The binder covers a stretch of β-strands and neighboring loops on integrin alpha-8 from Trichonephila clavata, in a sequence that may represent just one domain of the protein. It is an 87-residue minibinder with two helices and a strand that pairs with a target strand. All structures and effects described here come from prediction, and none is measured.

Target sequence: MVLVRKWSSSRGFEFWLLVGAPKAQTEQPGVEQGGAVYRCSIDSPNMCQMIPFDTSGPGQINLRGKKENMDDKSHQWFGATVHSSGENGAIVACAPRYVSYSSNLKRRDPVGTCWVVRGTFQNFQEYAPCRTGKLFSKFFIP

Starting binder: NKKKKLSKKEKRKLEIKKLKRQIEGVKWLIKLVKKLGDDGTYHVEPKDKKLAEMEASANFNDKEVLKILKRLKKEKKKELKEAKKQS

Predicted structure:
Amino acid sequence: MVLVRKWSSSRGFEFWLLVGAPKAQTEQPGVEQGGAVYRCSIDSPNMCQMIPFDTSGPGQINLRGKKENMDDKSHQWFGATVHSSGENGAIVACAPRYVSYSSNLKRRDPVGTCWVVRGTFQNFQEYAPCRTGKLFSKFFIP
Amino acid sequence: NKKKKLSKKEKRKLEIKKLKRQIEGVKWLIKLVKKLGDDGTYHVEPKDKKLAEMEASANFNDKEVLKILKRLKKEKKKELKEAKKQS
Repeated sequence: MVLVRKWSSSRGFEFWLLVGAPKAQTEQPGVEQGGAVYRCSIDSPNMCQMIPFDTSGPGQINLRGKKENMDDKSHQWFGATVHSSGENGAIVACAPRYVSYSSNLKRRDPVGTCWVVRGTFQNFQEYAPCRTGKLFSKFFIP
Repeated sequence: NKKKKLSKKEKRKLEIKKLKRQIEGVKWLIKLVKKLGDDGTYHVEPKDKKLAEMEASANFNDKEVLKILKRLKKEKKKELKEAKKQS
């Protein structure tokens, strides 16, 4: 790759650096080292800003008066893949080791998940096409 | 506003401040990439539509990103020297 020639301009090259840190600890409650994605620029006062794709802990459901986790975001490696289509395009980041629980909560399904944002961090959408449990299909249950 | 016509000296002072800030930012990014190493994912995208026509955005490994950041630091330090020499 000839990226070095691109950035050899004497005035510098304006770019965003997207940094996926799949082992980073976040402030997500109940999540151990779930990973984070940052958008960085040397022109910004706050050099790097975490992109808040998902700031929540595990999904929760109340079964028989007891809260149970519907997934496991710990060590999911969020940020192991990161892609962008430019300044006004979408940013996509994935967690390939994300776990979804089966509907009886006994089976752990390592299905992975991805998150997409468009614009200025306002429209976040999760895409988990291999997640099939009814606990997560509430809005799309036939 | 009618008042904001900066003198040549004031413009130079602002440029020097900006360059110093940018150098510190690049140093910080270098530390981040070294800390994450090959566990990290690094994706570069142009900020400008014109530059986006020249290339797709791309993923780089940590060694490639470090080369880019170290070169940028050298270029910014050179620009700072030039700005301090001008009056």

At the start, binder T41, H43 and E45 make backbone hydrogen bonds with target G20, L18 and W16. The first helix lies over target V19, C40, I42, M47 and C48, while the second touches W7 and F15. Edited positions always belong to the binder. Each variant is compared with the working design, the best so far, which is initially the starting binder.

Variant 1 combines R to M at position 21, E to D at 45, R to I at 71 and E to Y at 79, and is computed to be strongly unfavorable. No reliable pose emerges. Of the original residues, only E45 has substantial contacts, pairing with and packing against target W16. Shortening it may matter, but the edits cannot be separated.

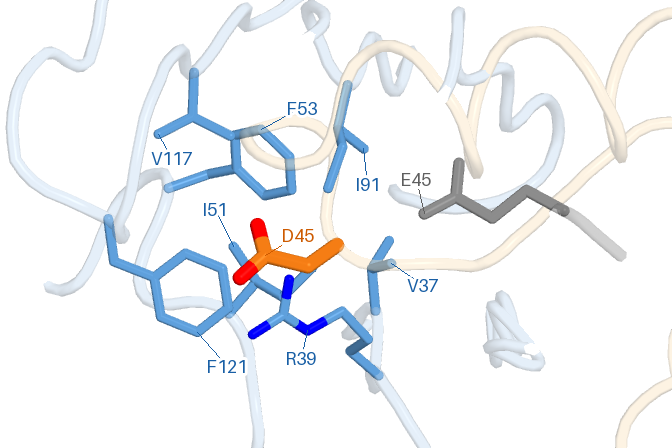
E to D at position 45, overlaid on the earlier pose near target R39, I91 and F121, with the old side chain gray, the new one orange and target residues blue. The close-ups each come from a single predicted structure, whose polar contacts are dashed; the text counts only contacts that most of the models share.

In variant 2, E to S at position 75 is computed to be neutral. This second-helix glutamate only grazes target W7, and serine makes no lasting contact, so little seems to depend on it.

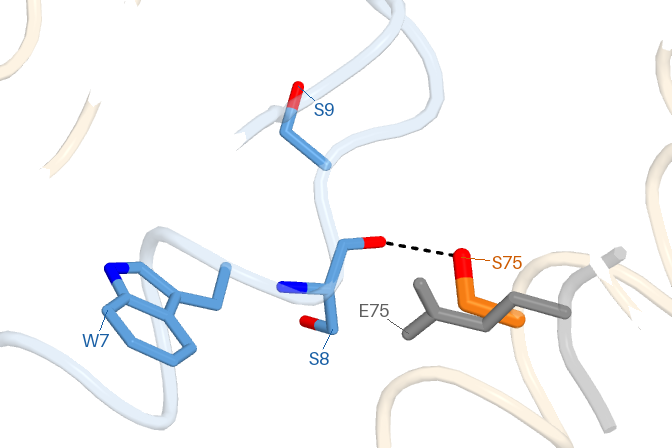
E to S at position 75, beside target W7, S8 and S9.

R to K at position 71, variant 3, is also computed to be neutral. The arginine has no persistent partner, while lysine keeps the positive charge and just brushes target V4.

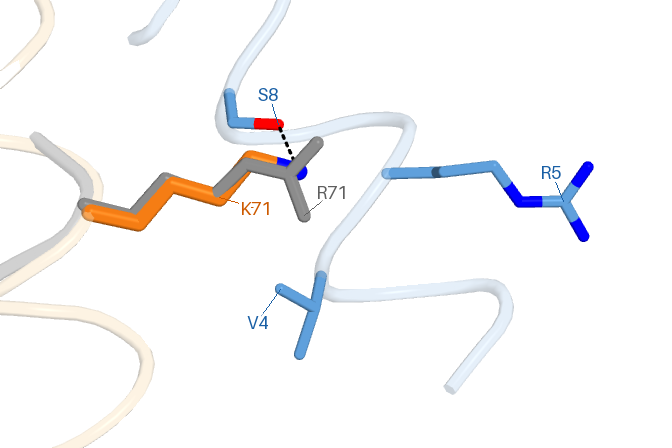
R to K at position 71, with target V4, R5 and S8.

Variant 4 brings T to K at position 41, E to L at 45, E to A at 55 and E to I at 75, with a computed effect that is neutral. The pose shifts, yet both edited strand residues keep their backbone pairing. Binder K41 trades the threonine's hydrogen bonds to target G79 and A80 for packing on A80, and L45 adds target I91. Binder A55 and I75 make only glancing contact. Preserved pairing may explain the tolerance.

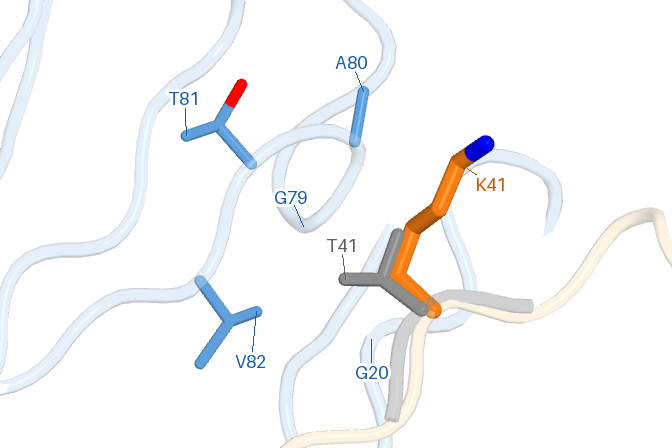
T to K at position 41, among target G20, G79, A80 and V82.

For variant 5, the edits are V to P at position 44, E to D at 45, I to F at 68 and R to K at 71, and the result is computed to be strongly unfavorable. The binder sits differently: positions 44 and 45 lose target W7, F15 and W16, while binder F68 lands on F15. Proline lacks an amide hydrogen and fits strands poorly, making it a plausible cause, though not an isolated one.

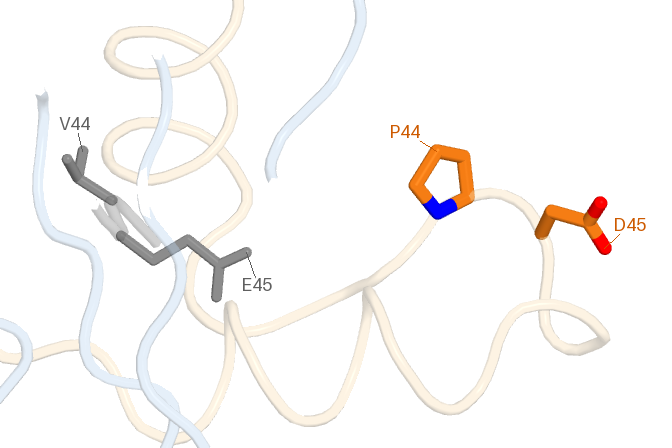
V to P at position 44 and E to D at 45, with the old binder overlaid on the new pose and no target residue near enough to draw.

Variant 6, G to H at position 40, is computed to be neutral. Where glycine skims target G20 and P22, histidine packs against V19 and A21. The pose shifts, and the first helix gains target P45 and N46 while giving up M47 and V19, so gains and losses may cancel.

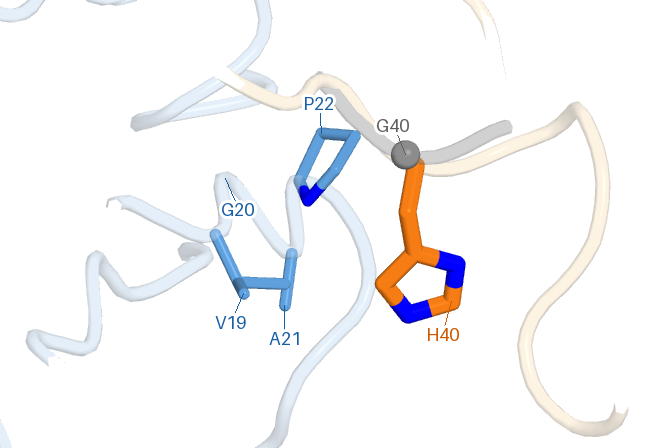
G to H at position 40, next to target V19 through P22.

Together, V to R at position 26, L to W at 32, H to L at 43 and K to Y at 47 make variant 7, computed to be strongly unfavorable. Its placement is uncertain. All four original residues touch the target, with binder V26 on I42 and L32 on V19. Adding charge and bulk at these hydrophobic contacts could disrupt the helix's fit.

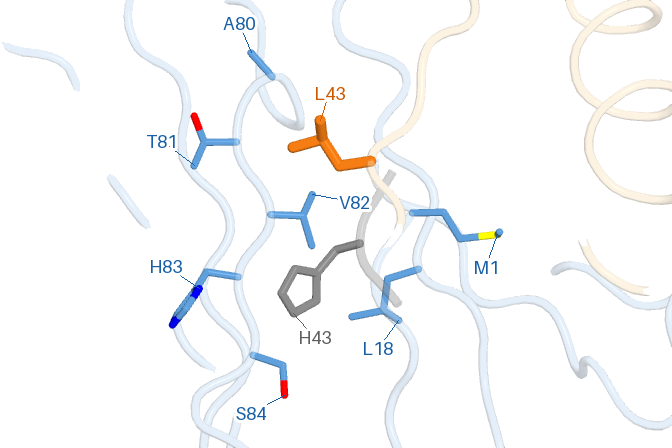
H to L at position 43, with target L18, V82, H83 and S84.

The computed effect of variant 8, E to Q at position 64, is neutral. Neither side chain holds a target contact, which suggests that this charge is dispensable.

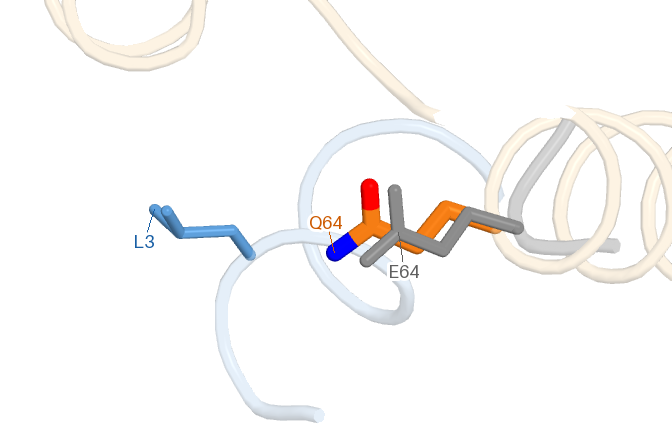
E to Q at position 64, near target L3.

Variant 9 changes H to K at position 43 and is computed to be strongly unfavorable. Histidine pairs with target L18, packs among L18, V82, H83 and S84, and hydrogen bonds to the S84 backbone. Lysine retains none of this, and the binder adopts another pose. A long, charged side chain probably suits this partly hydrophobic site poorly.

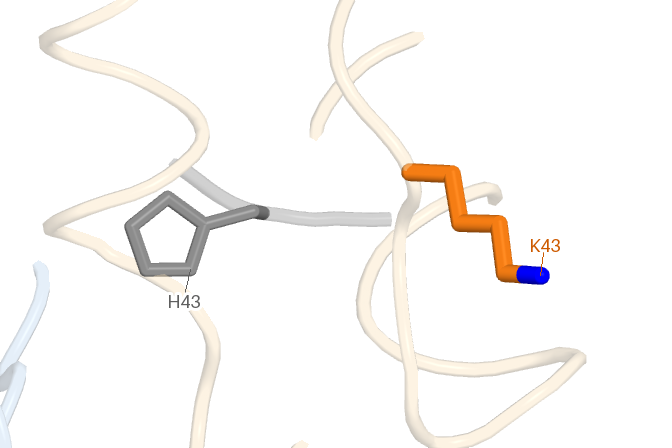
H to K at position 43, with the old binder overlaid on the new pose and no target residue within drawing range.

Variant 10 changes H to A at position 43 and is computed to be favorable. Alanine gives up target S84 but keeps the backbone pairing with L18 and the packing on L18, V82 and H83. The first helix gains target P45 and N46 while losing M47. A small, uncharged side chain may let the strand settle more comfortably. This variant becomes the working design, in which binder E45 also forms a salt bridge with target R39, K47 pairs with target E14, and S57 pairs with target S84.

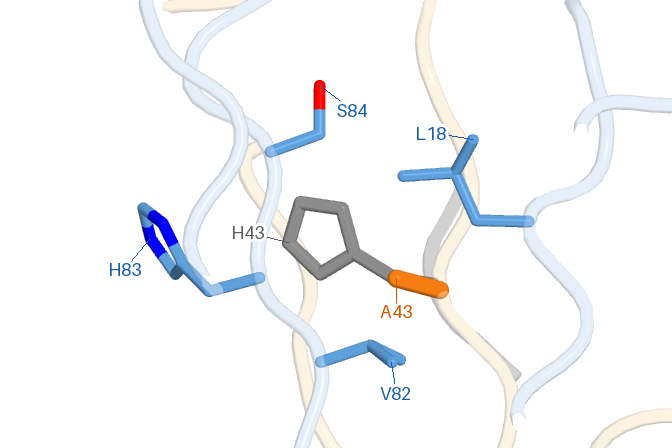
H to A at position 43, facing target L18, V82, H83 and S84.

K to E at position 47, I to A at 68, R to N at 71 and L to Q at 72 form variant 11, which is computed to be strongly unfavorable. It has no dependable pose. Reversing the charge at 47 replaces a salt bridge to target E14 with likely repulsion. The edits at 68 and 72 also remove hydrophobic bulk that rests on target V4, F15 and I42, so either loss could contribute.

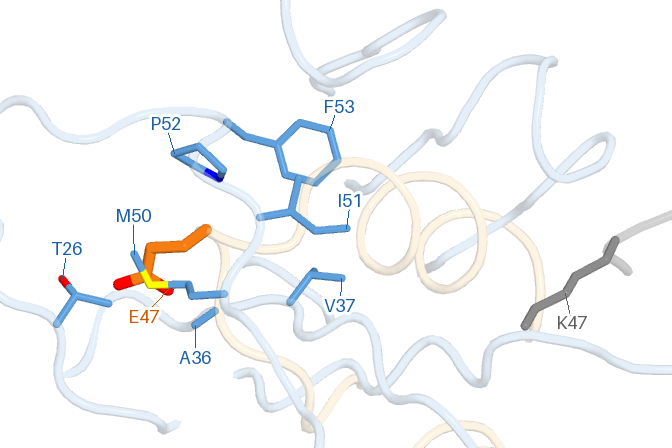
K to E at position 47, overlaid on the earlier pose near target V37, M50, I51 and F53.

Variant 12 carries K to G at position 5, W to F at 28, E to A at 55 and S to G at 57. It is computed to be strongly unfavorable. Tryptophan spans target P45, N46 and C48, whereas the smaller phenylalanine reaches only N46. In the shifted pose, position 55 leaves target K6 and position 57 loses its pairing with S84. Position 5 is out of contact throughout.

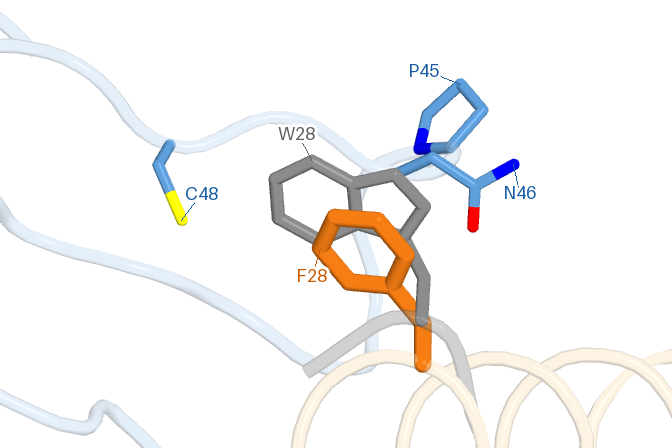
W to F at position 28, against target P45, N46 and C48.

With G to D at position 25, L to R at 29, E to A at 45 and K to R at 47, variant 13 is computed to be strongly unfavorable. The binder cannot be placed reliably. Binder G25 lies close to target I42, and L29 packs on L17, C40 and I42, so larger, charged residues may fit badly. Alanine at 45 also cannot bridge to target R39.

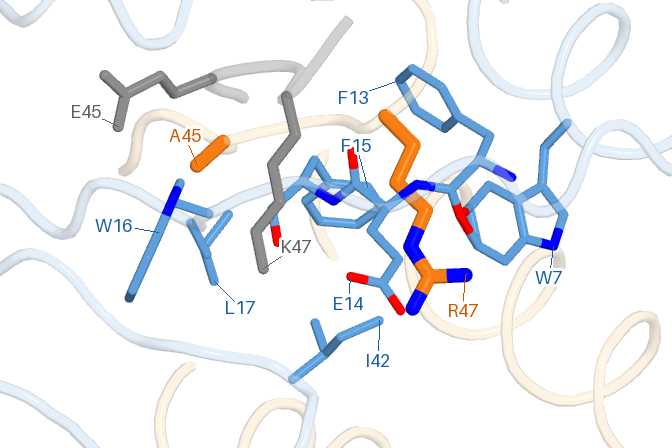
E to A at position 45 and K to R at 47, overlaid on the earlier pose near target E14, F15 and W16.

On its own, S to G at position 57 (variant 14) is computed to be unfavorable. The backbone bond to target S84 survives, although binder E45 loses its packing on S84 and G86. The local contacts do not explain the cost, but glycine may make the loop too flexible.

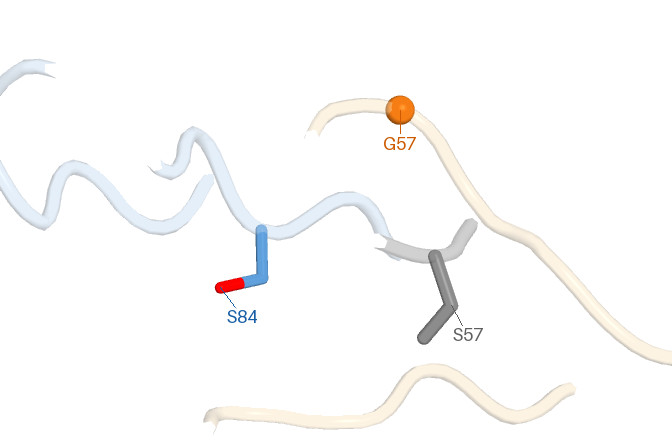
S to G at position 57, beside target S84, with the old binder overlaid on the new pose.

Variant 15 joins L to H at position 32, A to P at 43, K to L at 47 and E to M at 55, and the combination is computed to be strongly unfavorable. No trustworthy pose results. Proline cannot donate a backbone hydrogen bond to target L18, leucine cannot form the salt bridge with E14, and histidine brings polarity to the V19 contact. Any of these could be responsible.

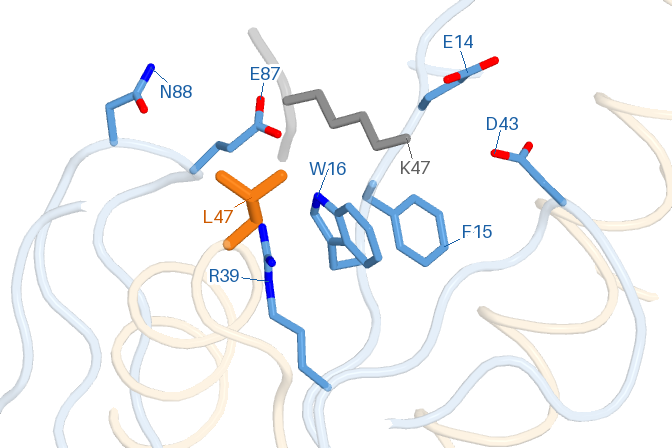
K to L at position 47, overlaid on the earlier pose near target E14, F15, W16 and E87.

In variant 16, E to K at position 24, D to K at 39, A to R at 52 and S to G at 57 are computed to be strongly unfavorable. Binder K24 still packs on target P45, and R52 finds no partner. Position 39 loses its salt bridge to target K23, as expected when like charges meet, which may add to the cost of glycine at 57.

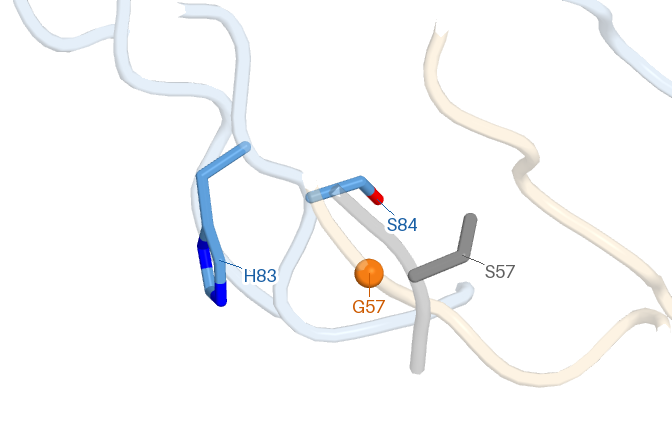
S to G at position 57, with target H83 and S84.

Y to V at position 42, variant 17, is computed to be strongly unfavorable. Tyrosine covers target L17 and V19. Valine keeps L17 but loses V19, engaging target M1 and V2 as the pose shifts, and binder E45 loses its bridge to target R39. The large ring seems to help hold the strand in place.

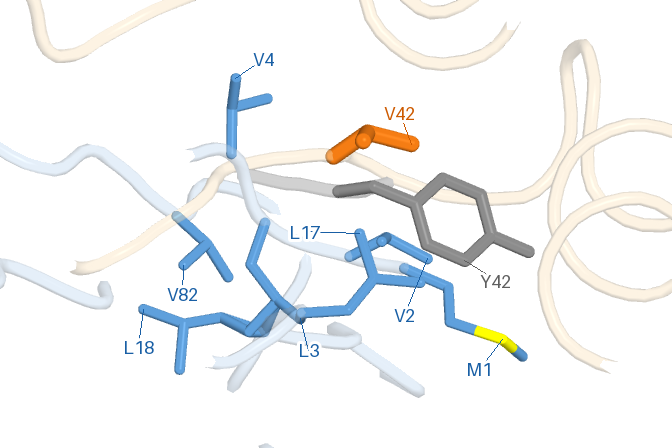
Y to V at position 42, near target M1, V2 and L17.

Variant 18 comprises E to V at position 24, L to F at 36, Y to H at 42 and E to L at 45, and is computed to be strongly unfavorable. Positions 24 and 36 lose contact, binder H42 moves from target L17 and V19 to G20, and strand pairing with G20 and W16 disappears. Leucine at 45 is tolerated in variant 4, so losing the tyrosine is the likelier cause.

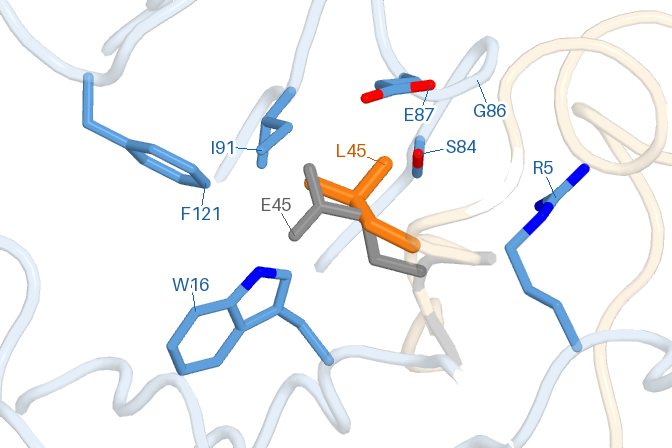
E to L at position 45, with target W16, S84, E87 and I91.

Variant 19 makes K to M at position 3, E to Q at 45, P to T at 46 and D to N at 48, which together are computed to be favorable. The pose shifts. Glutamine keeps the pairing with target W16 and, in place of the R39 salt bridge, hydrogen bonds to S84 and the backbones of G86 and G89. Binder T46 exchanges target F13 and E87 for packing on F15 and a bond to the E14 backbone. Binder N48 gains a hydrogen bond to target E14, while M3 stays out of contact. Neutral polar groups may suit the surroundings of the acidic E14 and E87, though no single edit can be credited. All four are carried forward.

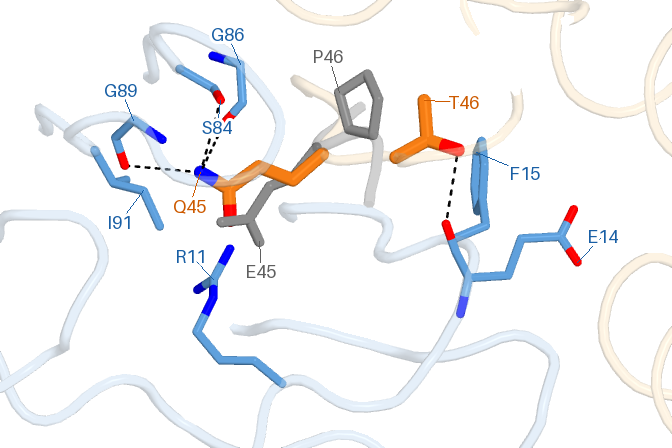
E to Q at position 45 and P to T at 46, among target E14, F15, S84, G86 and G89.

Variant 19, which retains alanine at 43, is the best design overall. It is computed to be strongly favorable relative to the start, and its interface is predicted with confidence.

Final binder: NKMKKLSKKEKRKLEIKKLKRQIEGVKWLIKLVKKLGDDGTYAVQTKNKKLAEMEASANFNDKEVLKILKRLKKEKKKELKEAKKQS

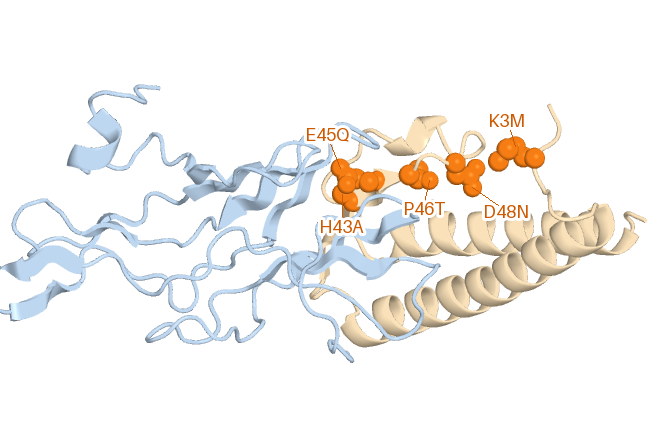
The final complex, with the target pale blue, the binder pale orange and side chains that differ from the start as orange spheres.

The predictions favor a binder whose positions 41, 43 and 45 pair with target G20, L18 and W16. The clearest side-chain preferences are a large aromatic at 42 over target L17 and V19, a small residue at 43 against L18 and V82, and serine rather than glycine at 57 beside target S84.

Evidence from combined edits is less certain. It favors neutral hydrogen-bonding residues at 45, 46 and 48, lysine at 47 near target E14, and aspartate at 39 near target K23. It also supports tryptophan at 28 over target P45 to C48, and aliphatic residues at 26, 29, 32, 68 and 72 covering the hydrophobic surface that includes target F15, L17 and I42. Positions 64, 71 and 75 accept the substitutions tested singly. The predictions argue against lysine at 43 and valine at 42 and, more tentatively, against proline at 43 or 44, charges on the first helix's hydrophobic face, and charge reversal at either 39 or 47.